# Substitutions in a nanobody against a TetR family regulator

The target, a TetR family transcriptional regulator from Bacillales: MPKITFFNLPEDKRENLVHAAKKEFARVPLYQASISNIIKDAKIPRGSFYQYFDDKEDAFFYLLNSHVSAYKLHFLEMLRKNNGDIFDAMIDFYTTIITEEKENLQFLRNLFLNMTHRIENVMARSFGENDLNEDFKKISNLINKERLNIQHEHEIFHMMQIISSVTFHNIVKKFAGELPFEEAVNNYRTEIYLLKKGFVSG

The starting nanobody (VHH): QVQLVETGGGLVQPGGSLRLSCTASGFTLSKSVLTWYRQAPGKQRELVAVIASFGNGKNYTDSVRGRFTISRDNTKNMVYLQMNSLKPEDTAVYYCNVHAGASWGQGTQVTVSS

Computed backbone of the complex, before any changes:
Amino acid sequence: MPKITFFNLPEDKRENLVHAAKKEFARVPLYQASISNIIKDAKIPRGSFYQYFDDKEDAFFYLLNSHVSAYKLHFLEMLRKNNGDIFDAMIDFYTTIITEEKENLQFLRNLFLNMTHRIENVMARSFGENDLNEDFKKISNLINKERLNIQHEHEIFHMMQIISSVTFHNIVKKFAGELPFEEAVNNYRTEIYLLKKGFVSG
Amino acid sequence: QVQLVETGGGLVQPGGSLRLSCTASGFTLSKSVLTWYRQAPGKQRELVAVIASFGNGKNYTDSVRGRFTISRDNTKNMVYLQMNSLKPEDTAVYYCNVHAGASWGQGTQVTVSS
Repeated sequence: MPKITFFNLPEDKRENLVHAAKKEFARVPLYQASISNIIKDAKIPRGSFYQYFDDKEDAFFYLLNSHVSAYKLHFLEMLRKNNGDIFDAMIDFYTTIITEEKENLQFLRNLFLNMTHRIENVMARSFGENDLNEDFKKISNLINKERLNIQHEHEIFHMMQIISSVTFHNIVKKFAGELPFEEAVNNYRTEIYLLKKGFVSG
Repeated sequence: QVQLVETGGGLVQPGGSLRLSCTASGFTLSKSVLTWYRQAPGKQRELVAVIASFGNGKNYTDSVRGRFTISRDNTKNMVYLQMNSLKPEDTAVYYCNVHAGASWGQGTQVTVSS
């Protein structure tokens, strides 16, 4: 958690510091990241970095939580636009992730290729850790269940866990294998369609 | 009912340019993943270009990268495909779509021949 002095910064200065940190984490994975590069790019003294963050991990996880929160909001919008079709919304969501602008794409690449339990937990908590969680309930309420062959909230939660596992694997394959964009999209769409056949009645 | 209407196709010589436009009735394009596909005679429809639902993220199939540009005008509720340095292999019916779930429109014919 960033220190209170970070949140008290004028917005333009806070955004400048966040951008400098993001640029460094897009350049290299967290474990290779340099506070010296962050402070140089932000044009702040080294002591000032520690006024805002405990360490580089603190800055990284602040950025990660911000990204995950933004993606959750966009995912909810994709569900609404797809009339609650979870499979179509996930296709849009995956495509958006792998179609990011260069700096964001490199940040995501470094993130997914250097995954840790702590990173996974941040992502999992943002979509709800169980079927009683309010974030899960919000997603579940937007899912069109009319054609699904399961209706119990616990089963809907596990359907989402299965889809998320396939999605994660496809993101890692895209980045690790440097797959062409069209191949990555076609592979993911095919796998989501196969999952849909398992969950849709008739 | 979402209807997608493609315009701007035509006959052009190799090396020429065309700009395709796409509009939707009953649907706001501003927060959708928007795509261009094409279908040559006797071939399957293939993905050409995509623009992300947020940010400025764009991607292209390798055969058009550097020649084609997808863009969005949220004030006009339109998506465009600027096609430069056209080649005979670009000859196809071009379709826009919301990336998932929409019905296909009629498309617009692009013909590149000498």

The target's site is mostly helical, running from His74 to Asn104 and from Pro180 to Tyr193, with Glu100, Glu101 and Pro180 in loops. All structures and outcomes here are computed rather than measured, so read every effect on binding as a prediction.

Numbering is sequential along each chain, not by an antibody scheme. Residues belong to the binder unless identified as the target's. Each variant is compared with its parent, the best design so far.

## Glutamate in place of Thr28, valine in place of Ala52

What follows from adding an acid to the CDR1 loop and a branched side chain to CDR2?

Result: The variant comes out far ahead in the prediction and becomes the parent. The starting design has no reliable placement, but now the Glu28 backbone hydrogen-bonds to target Lys81, and Val52 rests against target Thr96 and Thr99. Valine plausibly suits the threonine methyl groups, though neither substitution is tested alone.

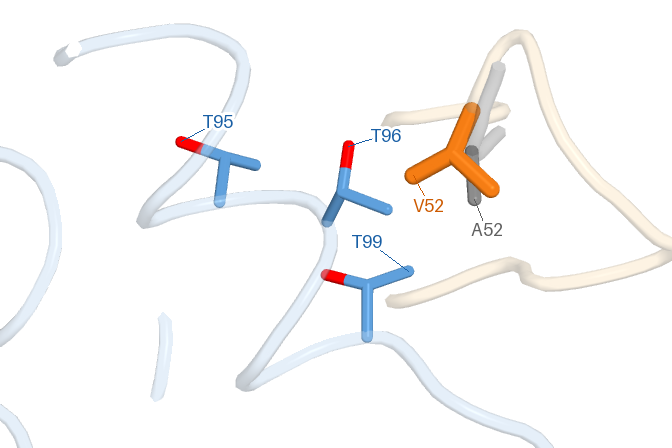
Valine in place of Ala52 near target Thr95, Thr96 and Thr99, with the old side chain gray, the new one orange and target residues blue. In every panel, a dashed line is a polar contact in that particular model; the text counts only contacts that most of the models share.

## Tryptophan in place of Phe54 and Lys58, glutamine in place of Asn59, arginine in place of His99

How do larger side chains fare in CDR2 and CDR3?

Result: They fall far behind in the prediction. In the parent, Phe54 meets target His74, Asn59 meets target Thr99 and Phe181, and His99 nestles against target Ile91, Asp92 and Thr95, hydrogen-bonding to the threonine. The variant has no dependable pose, perhaps because it crowds these contacts.

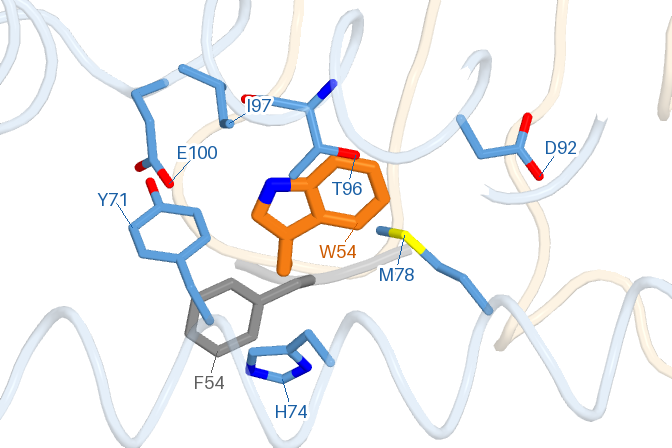
Tryptophan in place of Phe54, overlaid on the parent's pose near target His74, Met78 and Thr96.

## Isoleucine in place of Val33, leucine in place of Phe54, arginine in place of Gly57, threonine in place of Ala100

What happens when all three CDRs change?

Result: The prediction puts this variant behind. Arg57 forms a salt bridge with target Glu101, which glycine only grazed, and Thr100 adds a hydrogen bond to target Asn82. Val52 loses target Thr96, although Leu54 reaches it. These mostly added contacts do not explain the setback.

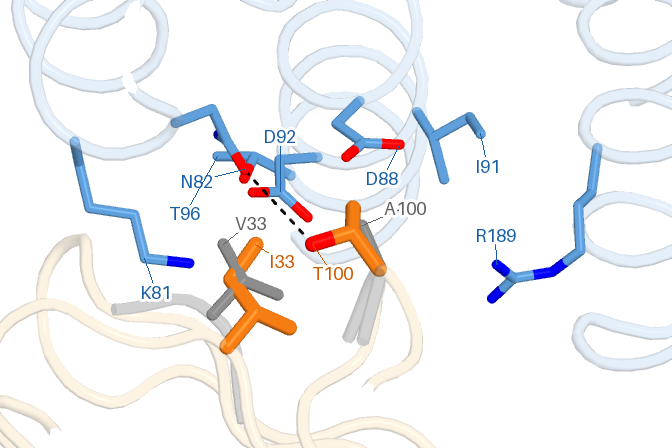
Threonine in place of Ala100 and isoleucine in place of Val33, near target Asn82, Asp88 and Asp92.

## Arginine in place of Gly57, threonine in place of Ala100

How does this CDR2 and CDR3 pair do by itself?

Result: It lands far behind in the prediction, without a credible pose. In the parent, Gly57 skims target Thr99 and Glu101, and Ala100 lies against target Asp88. Those contacts offer no clear cause.

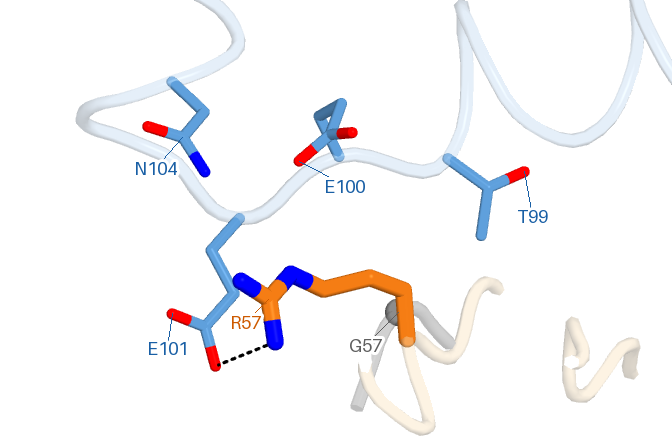
Arginine in place of Gly57, near target Thr99, Glu100 and Glu101.

## Isoleucine in place of Val33, arginine in place of Gly57

What if the arginine accompanies a slightly larger CDR1 residue?

Result: This pairing comes out behind in the prediction. Ile33 keeps valine's contact with target Asp92. Arg57 gains a salt bridge to target Glu100 and a hydrogen bond to the backbone of target Thr99, while Val52 loses target Thr96. A new salt bridge does not guarantee better predicted binding.

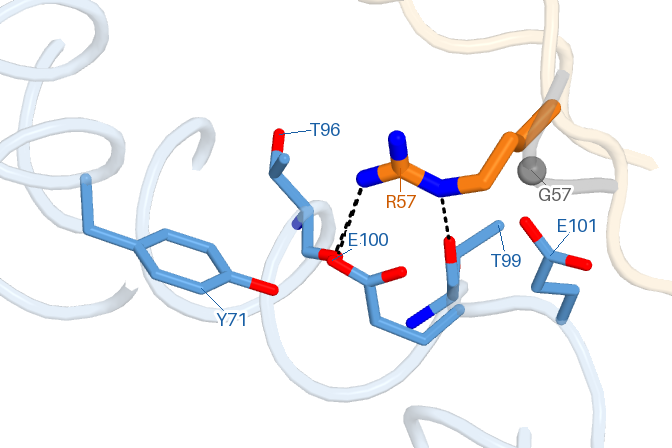
Arginine in place of Gly57, near target Thr96, Thr99 and Glu100.

## Isoleucine in place of Phe54, arginine in place of Gly57

And if the arginine comes with removal of a CDR2 aromatic ring?

Result: The variant drops far behind in the prediction. Phe54 lay against target His74, and now no trustworthy pose remains to show which substitution matters.

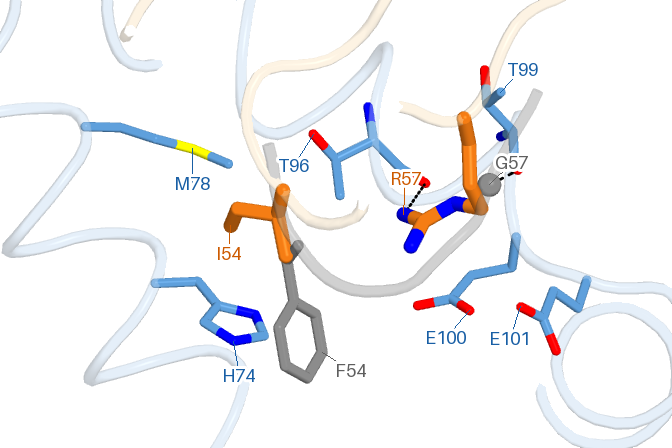
Isoleucine in place of Phe54 and arginine in place of Gly57, near target His74, Thr99 and Glu100.

## Isoleucine in place of Val33 and Phe54

How does isoleucine fare in both CDR1 and CDR2?

Result: The prediction leaves this design far behind. Ile33 adds target Thr95, Ile54 adds target Tyr71, and CDR1 gains contacts with target Lys81. However, His99 loses target Ile91 and its hydrogen bond to target Thr95, and framework Tyr37 loses its bond to target Arg189. These indirect losses may outweigh the gains.

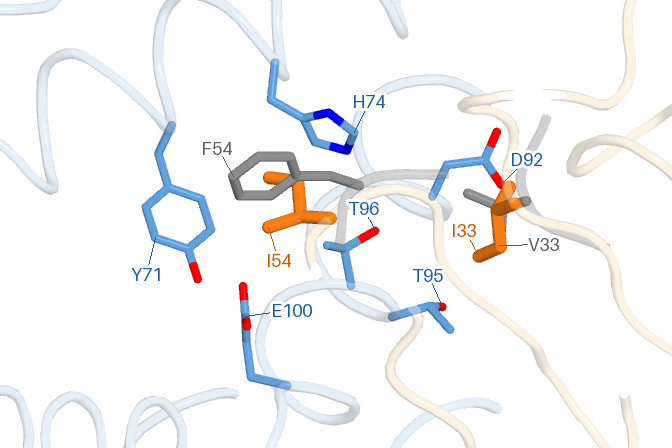
Isoleucine in place of Phe54 and Val33, near target Tyr71, His74, Asp92 and Thr95.

## Glutamate in place of Lys31, tryptophan in place of Val33, leucine in place of Val52, aspartate in place of His99

What do added acids and bulk across the CDRs do?

Result: They put the variant behind in the prediction. The pose changes: Trp33 and Leu52 settle on target Phe7 and Tyr62, abandoning the valines' partners, target Asp92, Thr96 and Thr99. Repulsion between Asp99 and target Asp92 could disfavor the original site.

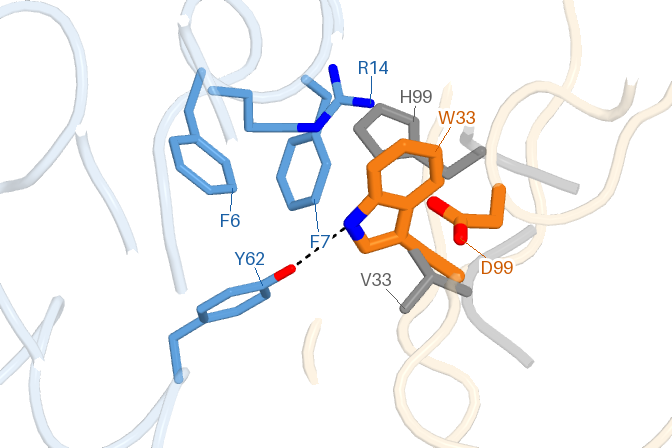
Aspartate in place of His99 and tryptophan in place of Val33, with the parent overlaid on the new pose near target Phe7, Arg14 and Tyr62.

## Leucine in place of Phe54, histidine in place of Asn59

What if CDR2 loses one ring and gains another?

Result: The variant finishes behind in the prediction. Leu54 retains target His74, but His59 keeps only target Phe181, losing target Thr99. Tyr37 again loses its hydrogen bond to target Arg189, suggesting that this framework contact matters.

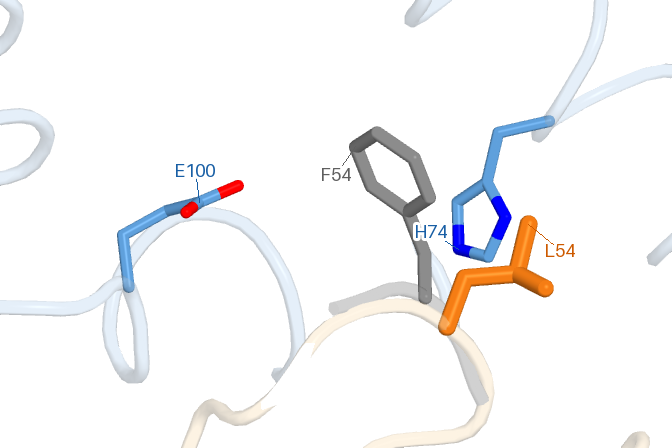
Leucine in place of Phe54, near target His74 and Glu100.

## Glutamate in place of Ser32, glutamine in place of Phe54 and His99, arginine in place of Gly57

How do long polar side chains fare across the CDRs?

Result: They come out far behind in the prediction, with no settled pose. Ser32 only brushed target Lys81, whereas Phe54 and His99 pressed against target His74 and Ile91 respectively. Flexible, polar glutamine may replace that packing poorly.

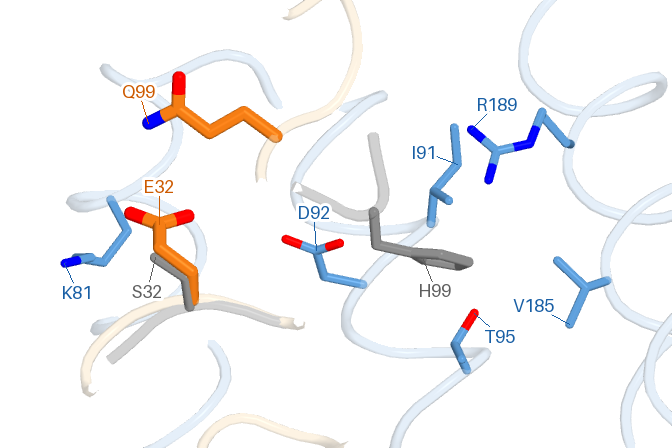
Glutamine in place of His99 and glutamate in place of Ser32, overlaid on the parent's pose near target Lys81, Ile91 and Thr95.

## Proline in place of Val50, glutamate in place of His99

What comes of a proline in CDR2 and an acid in CDR3?

Result: In the prediction, the pair falls far behind and cannot be placed reliably. Proline may distort the strand where Val50 met target Phe181, while glutamate would bring negative charge beside target Asp92.

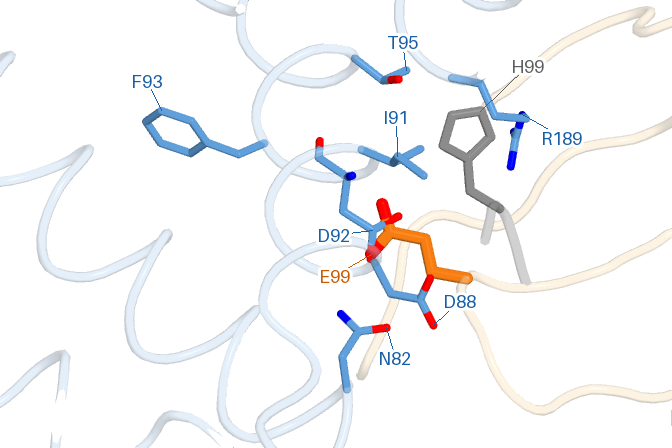
Glutamate in place of His99, overlaid on the parent's pose near target Asp88, Asp92 and Thr95.

## Alanine in place of Lys31, phenylalanine in place of Gly57

What does trimming CDR1 while enlarging CDR2 do?

Result: This design ends far behind in the prediction, its pose uncertain. Alanine removes the long chain that lay against target Lys81, and phenylalanine may suit the acidic loop at target Glu100 and Glu101 poorly.

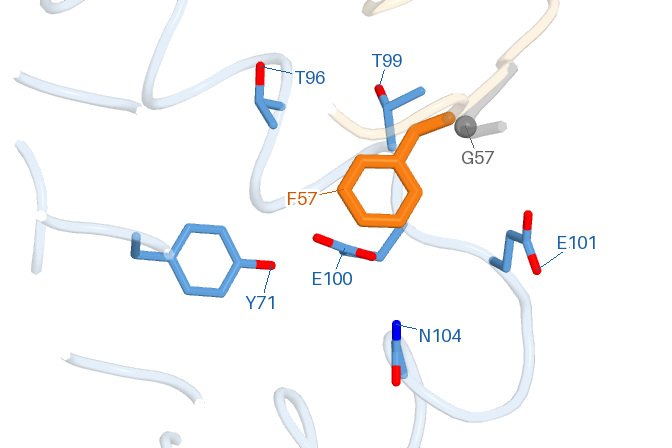
Phenylalanine in place of Gly57, overlaid on the parent's pose near target Thr99, Glu100 and Glu101.

## Phenylalanine in place of Leu29, isoleucine in place of Phe54, lysine in place of Gly55, threonine in place of Ala100

How does this combination, spanning all three CDRs, compare?

Result: It comes out ahead in the prediction and becomes the parent. Thr100 keeps alanine's contact with target Asp88, reaches target Ile91 and hydrogen-bonds to target Asn82, a mixed setting suited to its methyl and hydroxyl groups. Ile54 retains target His74 and adds target Thr96. Both substitutions appeared in earlier losing variants, so Phe29 and Lys55, despite making no persistent target contact, may contribute by shaping the loops.

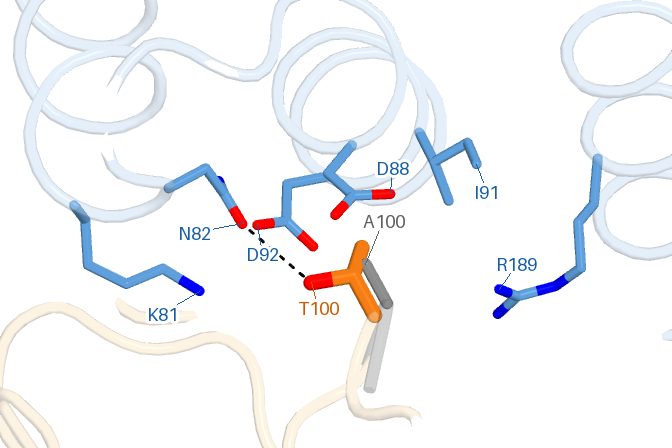
Threonine in place of Ala100, near target Asn82, Asp88 and Ile91.

## Serine in place of Lys58, phenylalanine in place of Asn59, glutamate in place of His99, valine in place of Thr100

What happens when neighboring pairs change in CDR2 and CDR3?

Result: The prediction places the variant far behind. The binder relocates, with Phe59 against target Phe7 and Tyr62. Gone are the hydrogen bonds from Asn59 to the backbone of target Ile98, from His99 to target Thr95 and Arg189, and from Thr100 to target Asn82. These probably help hold the parent's pose.

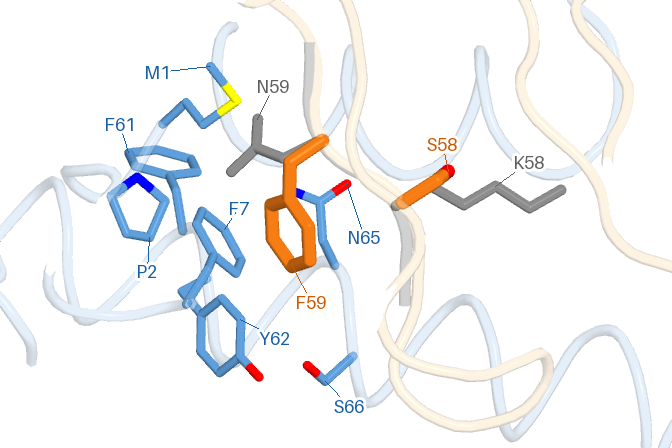
Phenylalanine in place of Asn59 and serine in place of Lys58, with the parent overlaid on the new pose near target Phe7, Tyr62 and Asn65.

## Isoleucine in place of Val33, arginine in place of Gly57, on the current parent

How does this previously tried pair fare here?

Result: It moves ahead in the prediction and is carried forward. Ile33 stays against target Asp92. Where glycine only grazed target Thr99, Arg57 lies along it and forms a salt bridge with target Glu100. Val50 loses target Thr95, and Val52 and Ile54 lose target Thr96. The same salt bridge formed when this pair fell behind, so the reversal presumably reflects the surrounding substitutions.

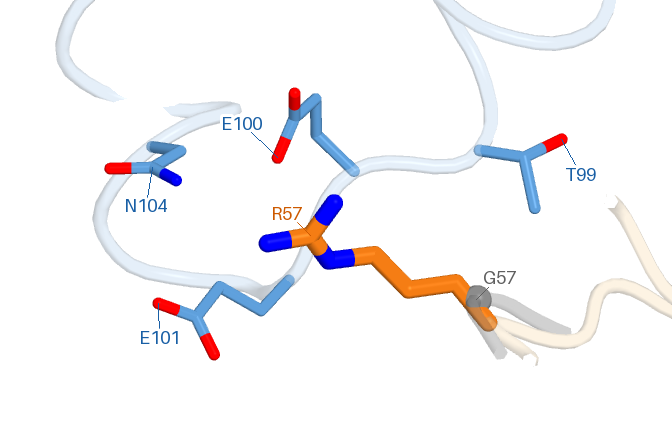
Arginine in place of Gly57, near target Thr99, Glu100 and Asn104.

## Leucine in place of Ser32, lysine in place of Arg57, serine in place of Asn59, isoleucine in place of Thr100

What if CDR1 and CDR3 become more hydrophobic while CDR2 side chains shorten?

Result: The variant slips far behind in the prediction and lacks a convincing pose. Lysine preserves the charge facing target Glu100, but Ile100 has no hydroxyl for target Asn82, and Ser59 may not reach the backbone of target Ile98.

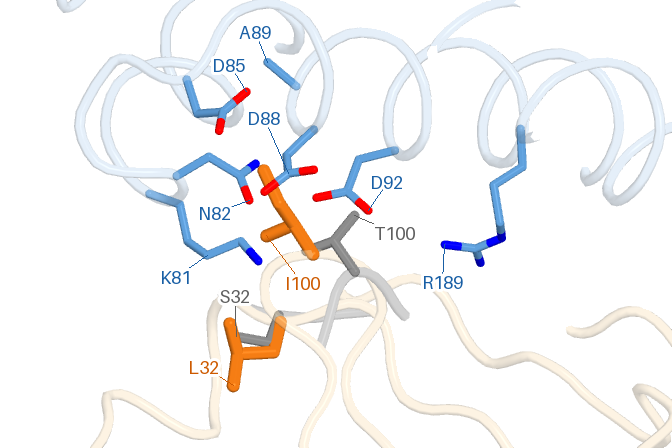
Isoleucine in place of Thr100 and leucine in place of Ser32, overlaid on the parent's pose near target Lys81, Asn82 and Asp88.

## Tyrosine in place of Lys31, asparagine in place of Arg57 and His99, arginine in place of Thr100

What follows from shifting positive charge toward CDR3?

Result: This design comes out far behind in the prediction, with no dependable placement. Asn57 cannot form the salt bridge to target Glu100, Asn99 lacks the ring that met target Ile91 and Thr95, and Arg100 may be too long for threonine's niche.

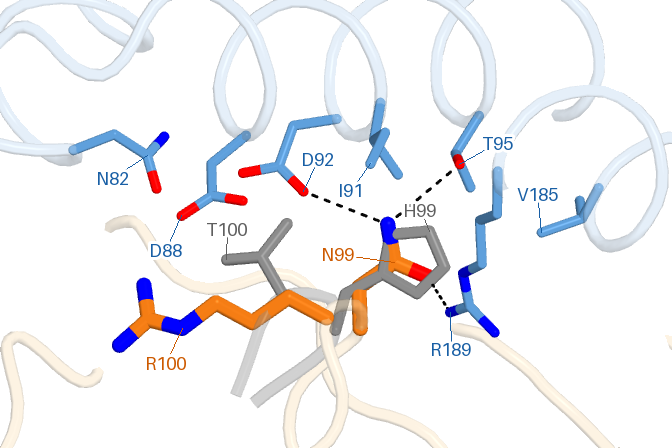
Asparagine in place of His99 and arginine in place of Thr100, near target Asn82, Ile91 and Thr95.

## Asparagine in place of Ile33, threonine in place of Val52 and Lys58, phenylalanine in place of Ile54

How do small polar residues and a restored ring fare in CDR1 and CDR2?

Result: The variant comes out about level in the prediction, and the parent stays. Asn33 trades packing for hydrogen bonds to target Asp92 and Thr96, Thr52 keeps valine's contact with target Thr99, and Phe54 adds target Tyr71 and Thr96. The cost of stripping water from polar groups may offset the new contacts.

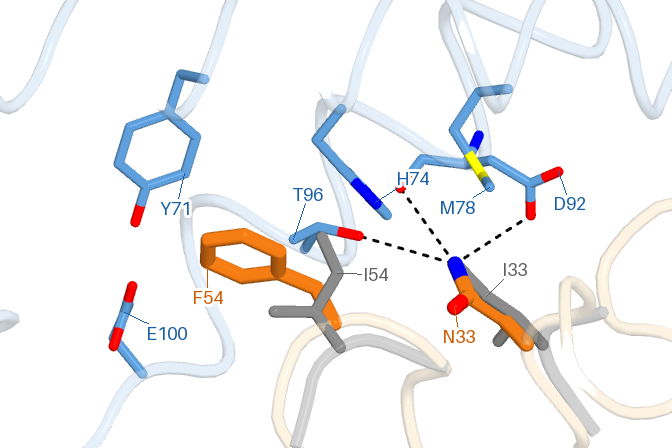
Phenylalanine in place of Ile54 and asparagine in place of Ile33, near target Tyr71, His74, Asp92 and Thr96.

## What this target wants from a binder

The best design, far ahead of the start in the prediction: QVQLVETGGGLVQPGGSLRLSCTASGFEFSKSILTWYRQAPGKQRELVAVIVSIKNRKNYTDSVRGRFTISRDNTKNMVYLQMNSLKPEDTAVYYCNVHTGASWGQGTQVTVSS

It carries Glu28, Phe29, Ile33, Val52, Ile54, Lys55, Arg57 and Thr100, and its interface is modeled with confidence.

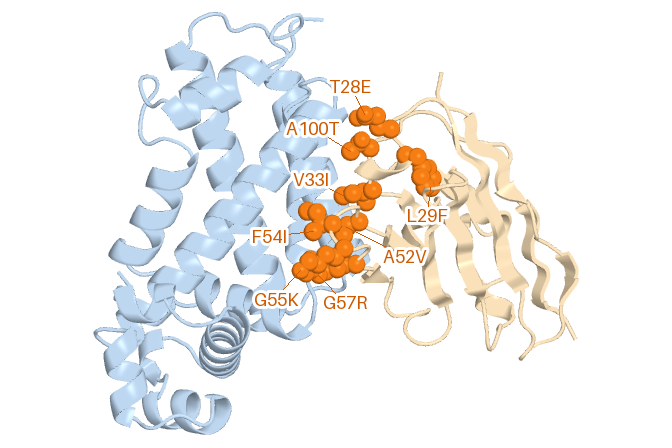
The whole final complex, with the target pale blue, the binder pale orange and side chains that differ from the start as orange spheres.

In CDR3, the predictions favor side chains that both pack and hydrogen-bond: histidine at 99 for target Ile91, Thr95 and Arg189, and threonine at 100 for target Asn82, Asp88 and Ile91.

In CDR2, they favor asparagine at 59 for the backbone of target Ile98, valine at 50 against target Phe181, a small branched residue at 52 against target Thr99, and a hydrophobic residue at 54 against target His74. Arginine at 57 pairs with target Glu100, but is favored only in a suitable background.

In CDR1, Ser32 meets target Lys81, and position 33 accommodates isoleucine or asparagine beside target Asp92. The framework contributes too: Tyr37 hydrogen-bonds to target Arg189, Thr61 to target Glu182, and Leu47 covers target Phe181, Glu182 and Val185.

The predictions argue against replacing His99 or Asn59, losing the Tyr37 hydrogen bond, or putting bulky or purely hydrophobic side chains in place of Thr100. Because every variant combines substitutions, these preferences are inferences, and each needs checking in the design that will carry it.